# Tuning an antibody against a putative pterin-4-alpha-carbinolamine dehydratase

The starting design is an antibody Fv that sits across helices, strands and loops of a putative bacterial pterin-4-alpha-carbinolamine dehydratase. Every structure and binding effect here comes from a model, and none is an experimental finding.

Target: MELSEKKCISCEGAGSALADEEVEAMLMQIPGWEVSGIRIERTFRLSNFVEAMKLANQIAEIAEQENHHPDLHISWGKVRVELSTHSVGGLSENDFIVAAKINKIWDREEHEQAI

Starting design: VH: EVQLQQSGPELVQPGASVKISCKTSGYTFTDYSIHWVKQSHGKSLEWIGGIYLGGRYTSYKQSFKDKATLTVDKSSSTAYMELNSLTSEDSAVYYCATWGGDYWGQGTLVTVSA VL: DILLTQSPAILSVSPGERVSFSCRASQSVDDNLHWFQQRINGSPRLLIEYVDELASGIPSRFSGSGSGTDFTLTINSVESEDIADYYCQQRYYYRLTFGSGTKLEIK

Here is the predicted structure of the unmutated complex.
Amino acid sequence: MELSEKKCISCEGAGSALADEEVEAMLMQIPGWEVSGIRIERTFRLSNFVEAMKLANQIAEIAEQENHHPDLHISWGKVRVELSTHSVGGLSENDFIVAAKINKIWDREEHEQAI
Amino acid sequence: EVQLQQSGPELVQPGASVKISCKTSGYTFTDYSIHWVKQSHGKSLEWIGGIYLGGRYTSYKQSFKDKATLTVDKSSSTAYMELNSLTSEDSAVYYCATWGGDYWGQGTLVTVSA
Amino acid sequence: DILLTQSPAILSVSPGERVSFSCRASQSVDDNLHWFQQRINGSPRLLIEYVDELASGIPSRFSGSGSGTDFTLTINSVESEDIADYYCQQRYYYRLTFGSGTKLEIK
């Protein structure tokens, strides 16, 4: 089952942080993301600030639907997204589910803009 | 300000092991990962694997999973790579670097004498 | 694994000339393509991130372009200090890879 098709579970139900092998397997499903300490992150590049805000709002919709929220760092033409699970002091499957859904939005717009 | 300082060159016999250190300094963060790269003489760069300074997550290129072991000593902010069962094909310069490649160690020459 | 093929293997140019380095990925790496310089006896140095963003301290004579599978590094007026090997790198897929390299020589 693809990560982007899964639903986040509550943070209290996530249990403990993921083990190394689990993180590696999930990273291979979310191209463009890297682990940074106890977080995963990706920076998306866009043509201007308006497009950055548009992506940020799309990410906000995913986060509200999943009840799992990233930290967003927005600047002209860039959105850096950071995901972690505070209740486990590290990474949970929810972090990778949200990352995969963000990638799905990004990849769809990339295909629609590609010629 | 950020520096990755590697241990000195190693001359070793086939079948032995070697452990290379990569001491980090100038960071105010503990969130960086350290990645290891092999460069054989006259050859391109080959990623070996990476480990986070917290020692939490490790990853390896498949061809190095049985060759290399990555560890971290958090108290000294030092990453280590141990290479086992050395052969002449392991003779190379080994670098530690940050994920994005903003900072690189000076390299450690490992020579496996036949 | 993603294969990055650089061509040509060697470029020989005179000072002041414009030179371009090619990097082709075996499948799309989006914009997650980066360029490194390695001088003789030196460590690799980051030149360009994400196709076209110059790293800190890199002269403006360096530029990058491309997308998807085809990428180019350009030096618009080569200087003698640019004698080095140049490598592309992808970090789009977790198991990152480097290109085969292009050696720049000054005539």

Antibody residues carry H: or L: for the heavy or light chain and are numbered sequentially along each chain. Target residues have no prefix.

From CDR-H2, H:Y52 rests on V35 and H:Y57 covers D20, V23, V35 and L91, while H:W99 in CDR-H3 meets E34. The CDR-L3 tyrosines L:Y92, L:Y93 and L:Y94 lie along G32, P31, L27 and E24, and L:R95 pairs with E24. Acidic residues in the other light-chain loops face R42, R45 and K78.

Each candidate is built on, and compared with, the working design, meaning the best so far.

## 1. What does H:Y52F + H:S59L do?

The pair is predicted to boost binding. Both sites are in CDR-H2, where H:F52 stays on V35 without its hydroxyl and H:L59 reaches E24, which serine did not steadily contact. Added nonpolar contact may be the benefit, though other things change too. L:R91 gains a salt bridge to E34, L:R95 meets M28, and H:R56 hydrogen-bonds to the V88 backbone, while L:D30 loses its bond to W106. Both substitutions enter the working design.

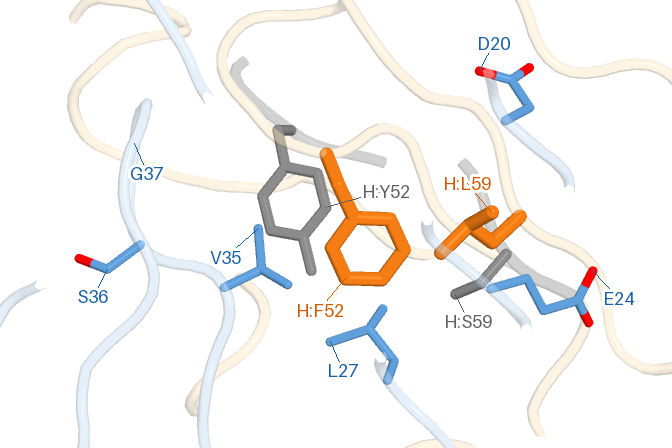
H:Y52F + H:S59L near E24, L27 and V35, with old side chains gray, new ones orange and target residues blue. Here and below, any dashes link polar atoms that lie close in one sampled model; the text goes by what most predictions agree on, which may be fewer bonds.

## 2. How does L:N32L + L:Y94W fare?

The modelled interface is about as good as before. Position L:32, in CDR-L1, remains at the fringe near G32. L:W94 covers E24, L27 and M28 as tyrosine did, minus the hydrogen bond to E24, so a larger aromatic ring seems acceptable on this helix. Neither change is kept.

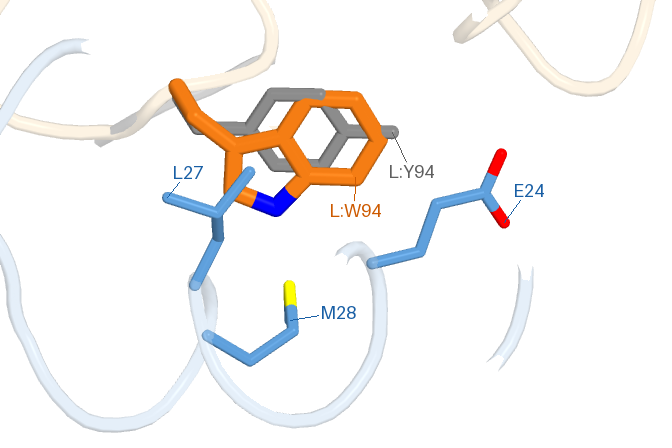
L:Y94W beside E24, L27 and M28.

## 3. What happens with H:G54R + L:Y94D?

Predicted binding drops sharply, and the model finds no reliable pose. Aspartate at L:94 would strip the ring from L27 and M28 and put a negative charge near E24. That is a plausible cause, but the bulky arginine replacing a CDR-H2 glycine could also contribute. The working design stands.

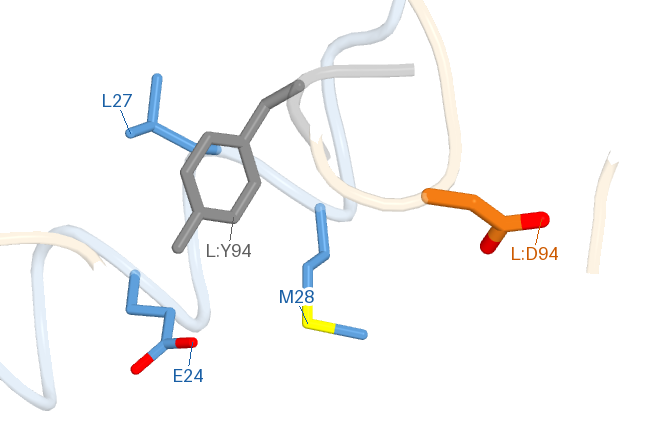
L:Y94D laid onto the earlier pose, with E24, L27 and M28.

## 4. Does H:F52L + L:Y92H change things?

No real change in binding is expected. Leucine takes over the contact with V35. Histidine keeps the contact with P31 and the backbone hydrogen bond to G32, though it no longer packs against G32. Both sites appear to allow some variation, but the pair is not adopted.

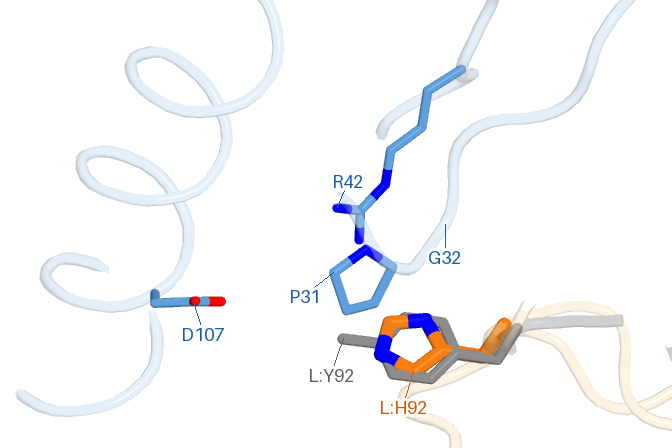
L:Y92H with P31, G32, R42 and D107.

## 5. Where does H:G55L + H:Y57I lead?

The modelled interaction gets stronger. Glycine at H:55 had no steady contact, whereas leucine reaches V35, I38 and L91, a nonpolar patch suited to a greasy side chain. H:I57 holds D20 and V23 as tyrosine did. The pose shifts, costing H:R56 its bonds to the target backbone and L:R95 its contact with M28, but restoring the L:D30 bond to W106. Covering the patch is a likely gain, although the substitutions are not tested separately. Both carry forward.

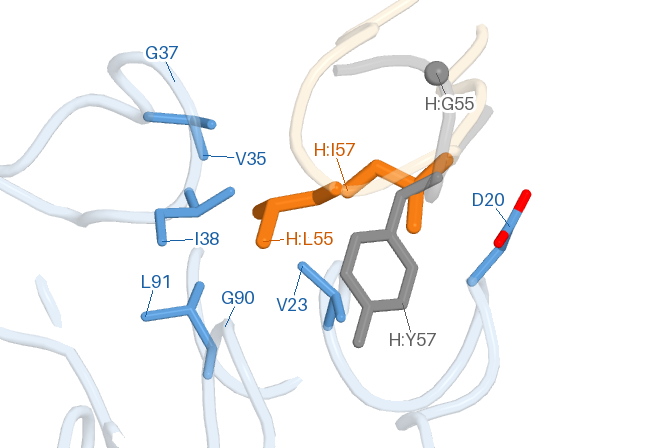
H:G55L + H:Y57I among D20, V23, V35, I38 and L91.

## 6. What about H:L59M + L:Y92R + L:R95D?

This trio is expected to hurt badly, and no dependable pose emerges. L:R95 had formed a salt bridge with E24, so aspartate could turn attraction into repulsion. The candidate also removes the ring lying on P31 and G32 and alters H:59 at the helix edge, leaving the cause uncertain. It is discarded.

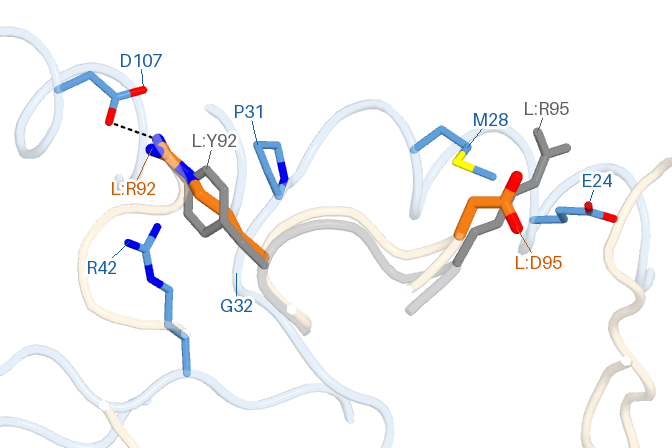
L:Y92R + L:R95D with E24, M28, P31 and G32.

## 7. What comes of H:R56L + L:R91P + L:Y94M?

The modelled interface deteriorates severely, leaving no trustworthy placement. H:R56 was only brushing D20, so the CDR-L3 changes look more suspect. Proline cannot replace the L:R91 salt bridge to E34 and may distort the loop, while methionine lacks the ring and hydroxyl that L:Y94 presented to the helix. None is retained.

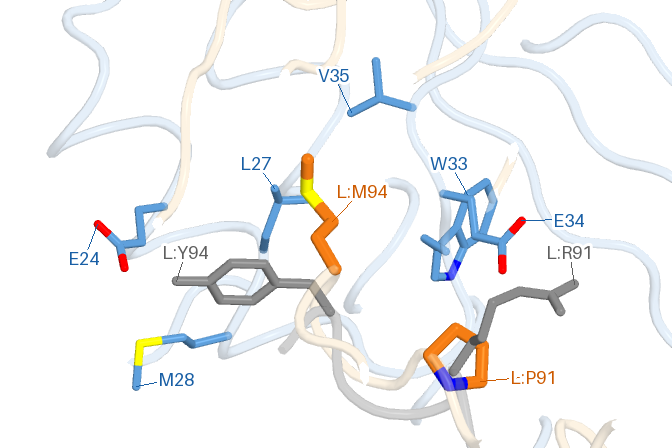
L:R91P + L:Y94M laid onto the earlier pose, near E24, L27, M28 and E34.

## 8. How does H:R56Y + H:W99Q + L:R95N turn out?

Together they are expected to help. H:Q99 trades tryptophan's contacts with E34 for a hydrogen bond to the V35 backbone, a good use of an amide beside a strand. H:Y56 remains peripheral, and L:N95 gives up the E24 salt bridge and just grazes M28. Meanwhile H:L55 swaps V35 for G90, and L:Y94 loses its hydrogen bond to E24.

The new backbone bond may matter, but no single substitution can take the credit. All three join the working design.

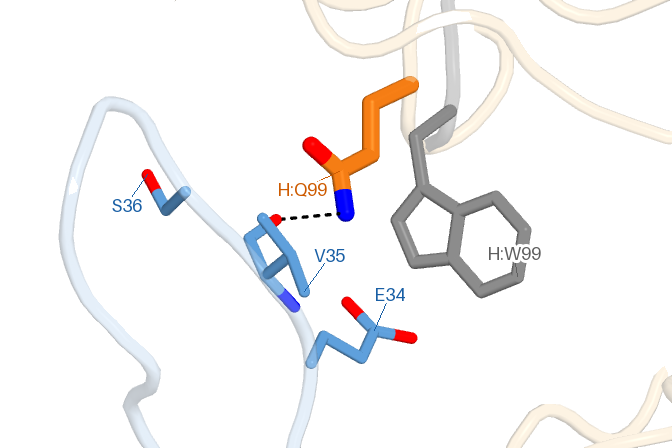
H:W99Q beside E34, V35 and S36.

## 9. What follows from H:L59S + L:R91K + L:Y94F?

The modelled interaction gets much weaker, which the contacts do little to explain. H:S59 touches and hydrogen-bonds to E24, L:K91 preserves the E34 salt bridge, and L:F94 still covers E24, L27 and M28. The visible loss is elsewhere, between H:L55 and G90. The candidate is dropped.

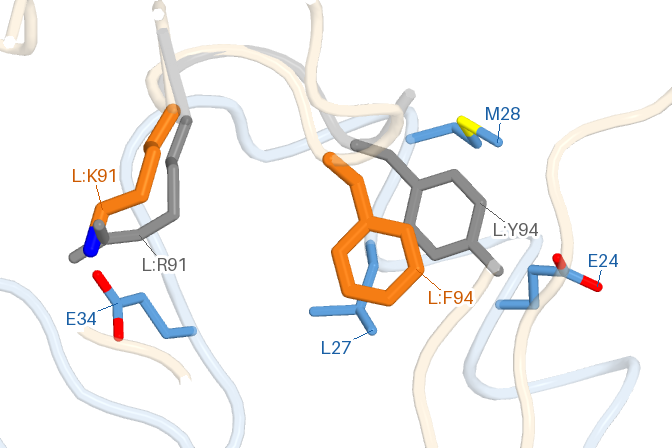
L:R91K + L:Y94F with E24, L27, M28 and E34.

## 10. What is the effect of L:V51T + L:Y93R?

These substitutions are predicted to diminish binding. Threonine in CDR-L2 loses valine's faint contact with R45, and L:R93 still lies against P31. Aromatic rings stack well on proline, so a flexible, charged arginine may be a poorer partner, though the contacts alone do not show it. Both are left behind.

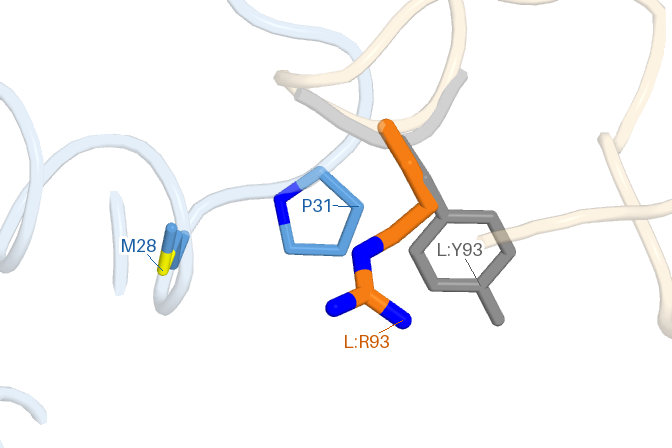
L:Y93R next to M28 and P31.

## 11. Does L:S28N + L:Y92F make a difference?

Predicted binding holds roughly level. L:N28 comes just within reach of E110, and nearby L:D30 loses its bond to W106. L:F92 reproduces tyrosine's contacts with P31 and G32, suggesting that the hydroxyl is dispensable. The working design is unchanged.

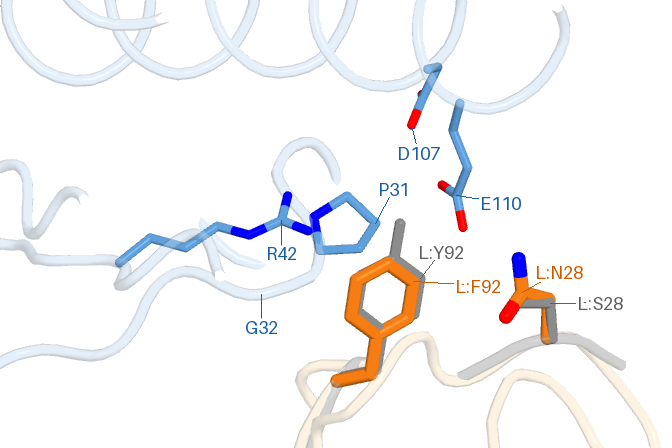
L:S28N + L:Y92F with P31, G32 and E110.

## 12. What does H:G54L + H:T58Y bring?

The modelled interface neither improves nor deteriorates appreciably. H:L54 settles against G37 and I38, which glycine only skimmed, so extra contact does not guarantee a gain. H:58 bonds to D20 through its backbone, and tyrosine preserves that. The pair is set aside.

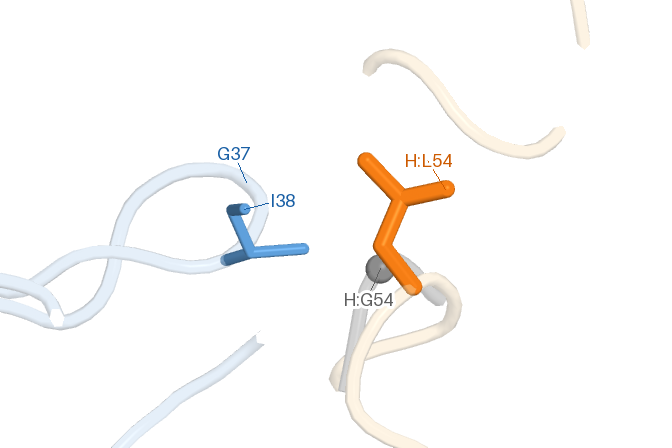
H:G54L beside G37 and I38.

## 13. How does H:Y56I + L:D52Y + L:R91I play out?

The modelled interaction gets weaker, and none of the new side chains finds a steady partner. The salt bridges from L:D52 to R45 and from L:R91 to E34 disappear, as does the L:Y50 backbone bond to R45. L:Y94 regains its bond to E24, but losing the charge pairs probably outweighs that. Nothing carries forward.

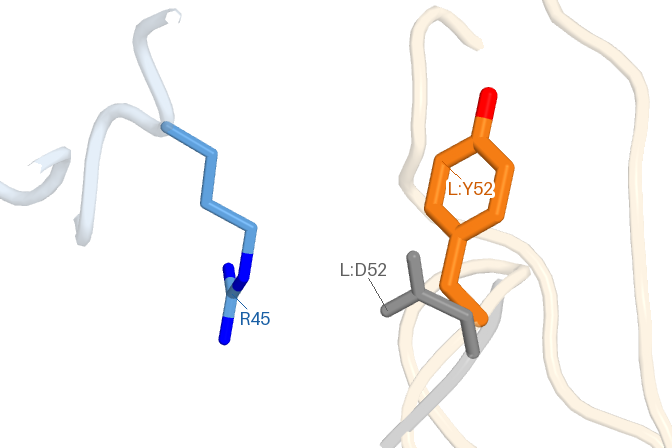
L:D52Y beside R45.

## 14. What results from H:F52V + H:I57A + L:Y92N?

Binding is predicted to diminish greatly. H:V52 still meets V35, but H:A57 loses V23 and hardly reaches D20. L:N92 keeps the backbone bond to G32 without the ring's packing against it and P31. Thinner coverage at both sites likely matters more than a new bond from the H:Y60 backbone to E24. The working design stays.

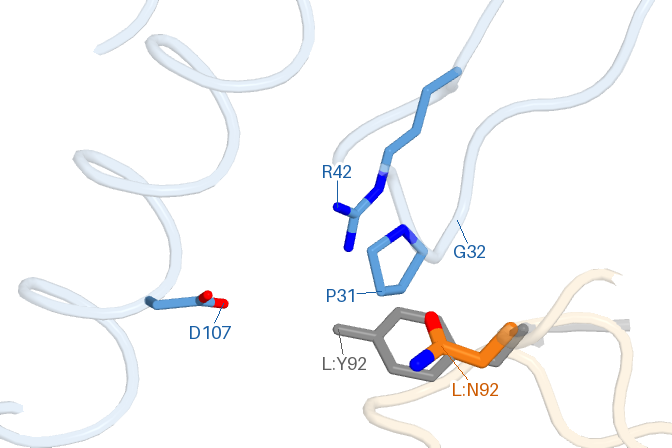
L:Y92N with P31, G32, R42 and D107.

## 15. And H:F52Y + H:L59S + L:Y94F?

The combination is expected to hurt. H:Y52 remains on V35 and H:S59 hydrogen-bonds to E24, but L:F94 loses E24 and H:L55 loses G90. Candidate 9 also contains H:L59S + L:Y94F, which casts suspicion on that pair without separating its members. This candidate is not kept either.

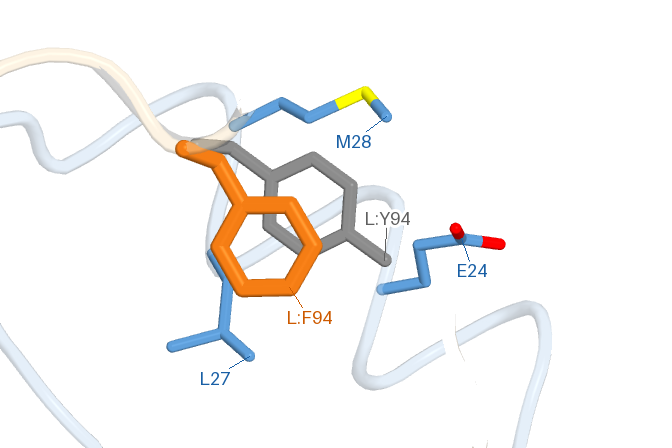
L:Y94F against E24, L27 and M28.

## 16. What does H:I57Y + L:Y92N do?

The modelled interface deteriorates steeply, and the antibody has no convincing pose. Tyrosine at H:57 was accommodated earlier, but it could now crowd H:L55 near L91. L:Y92N, shared with candidate 14, again removes the ring from P31. Either could be responsible, and neither is adopted.

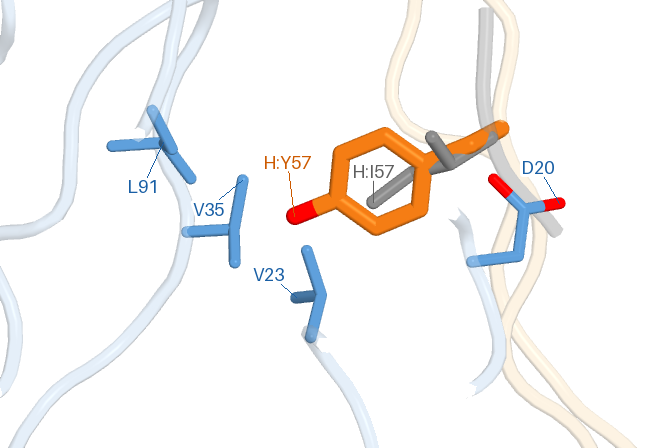
H:I57Y near D20, V23, V35 and L91.

## 17. How does H:L59Q + L:Y50N fare?

A large loss of binding is predicted. Glutamine only brushes E24 and L27, and asparagine keeps the backbone bond to R45 but loses tyrosine's packing against it. H:T58 also lets go of D20 and H:L55 of G90, although L:Y94 bonds to E24 again. Both polar replacements seem to give up useful surface contact, and the working design remains.

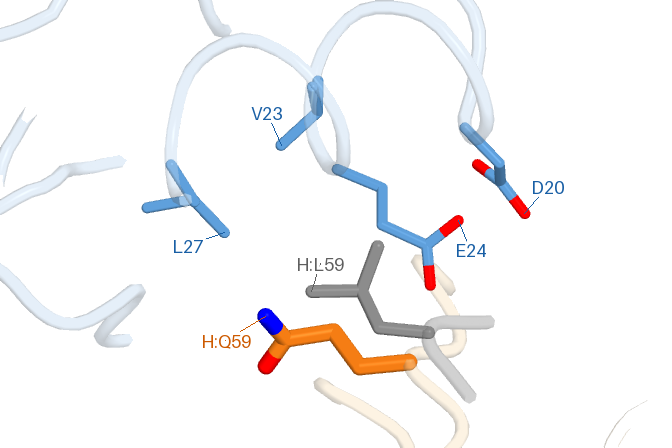
H:L59Q with D20, V23, E24 and L27.

## 18. What happens with H:F52N + L:R91L?

The modelled interaction weakens. H:N52 still touches V35, though an amide is a less natural match for valine, and H:L55 loses G90. L:L91 abandons the salt bridge to E34, and a new hydrogen bond from H:Q99 to E34 apparently does not compensate. The pair is passed over.

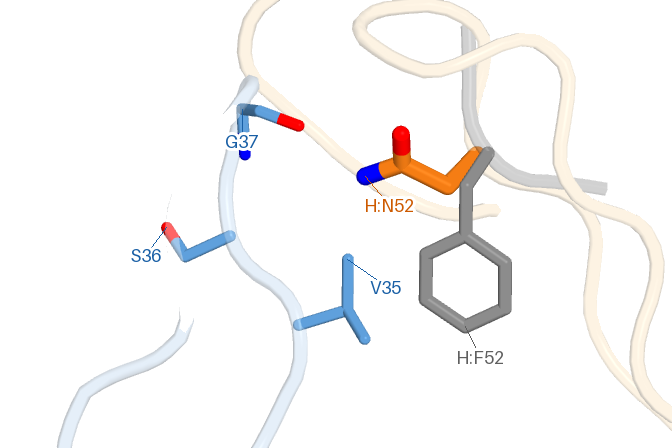
H:F52N beside V35, S36 and G37.

## What the predictions favor

The best design overall is candidate 8, which carries H:Y52F + H:G55L + H:R56Y + H:Y57I + H:S59L + H:W99Q + L:R95N. It is predicted to bind far better than the start, with a confidently modelled interface.

Final design: VH: EVQLQQSGPELVQPGASVKISCKTSGYTFTDYSIHWVKQSHGKSLEWIGGIFLGLYITLYKQSFKDKATLTVDKSSSTAYMELNSLTSEDSAVYYCATQGGDYWGQGTLVTVSA VL: DILLTQSPAILSVSPGERVSFSCRASQSVDDNLHWFQQRINGSPRLLIEYVDELASGIPSRFSGSGSGTDFTLTINSVESEDIADYYCQQRYYYNLTFGSGTKLEIK

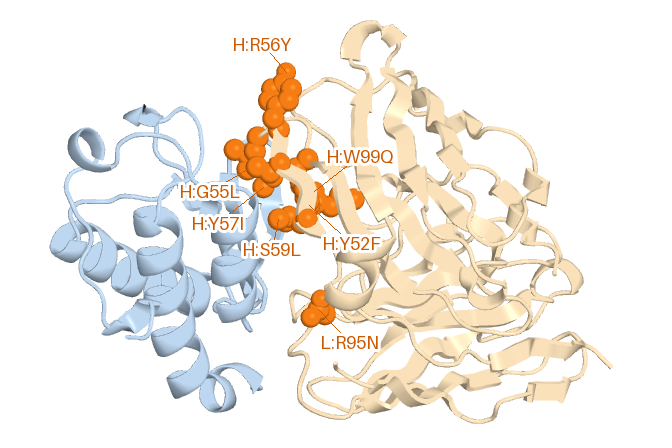
The final complex, with the target pale blue, the antibody pale orange and side chains that differ from the start as orange spheres.

On the heavy chain, the predictions favor a nonpolar CDR-H2: phenylalanine or leucine at H:52 for V35, leucine at H:55 for I38, G90 and L91, isoleucine at H:57 for D20 and V23, and leucine at H:59 against E24. Polar support comes from H:Q99 bonding to the V35 backbone, the H:58 backbone bonding to D20, and framework H:K65 pairing with E24.

On the light chain, they favor rings at L:92 and L:93 over P31, tyrosine or tryptophan at L:94 over L27 and M28, and tyrosine at L:50 against R45. Charges should complement the target, with L:R91 facing E34 and the acids L:D30, L:D52 and L:E53 facing R42, R45 and K78. The L:95 salt bridge appears dispensable.

The changes to avoid are acids near E24, uncharged replacements for L:R91, and small or polar side chains at the main packing sites. Since every candidate combines substitutions, these preferences remain inferences from the modelled patterns.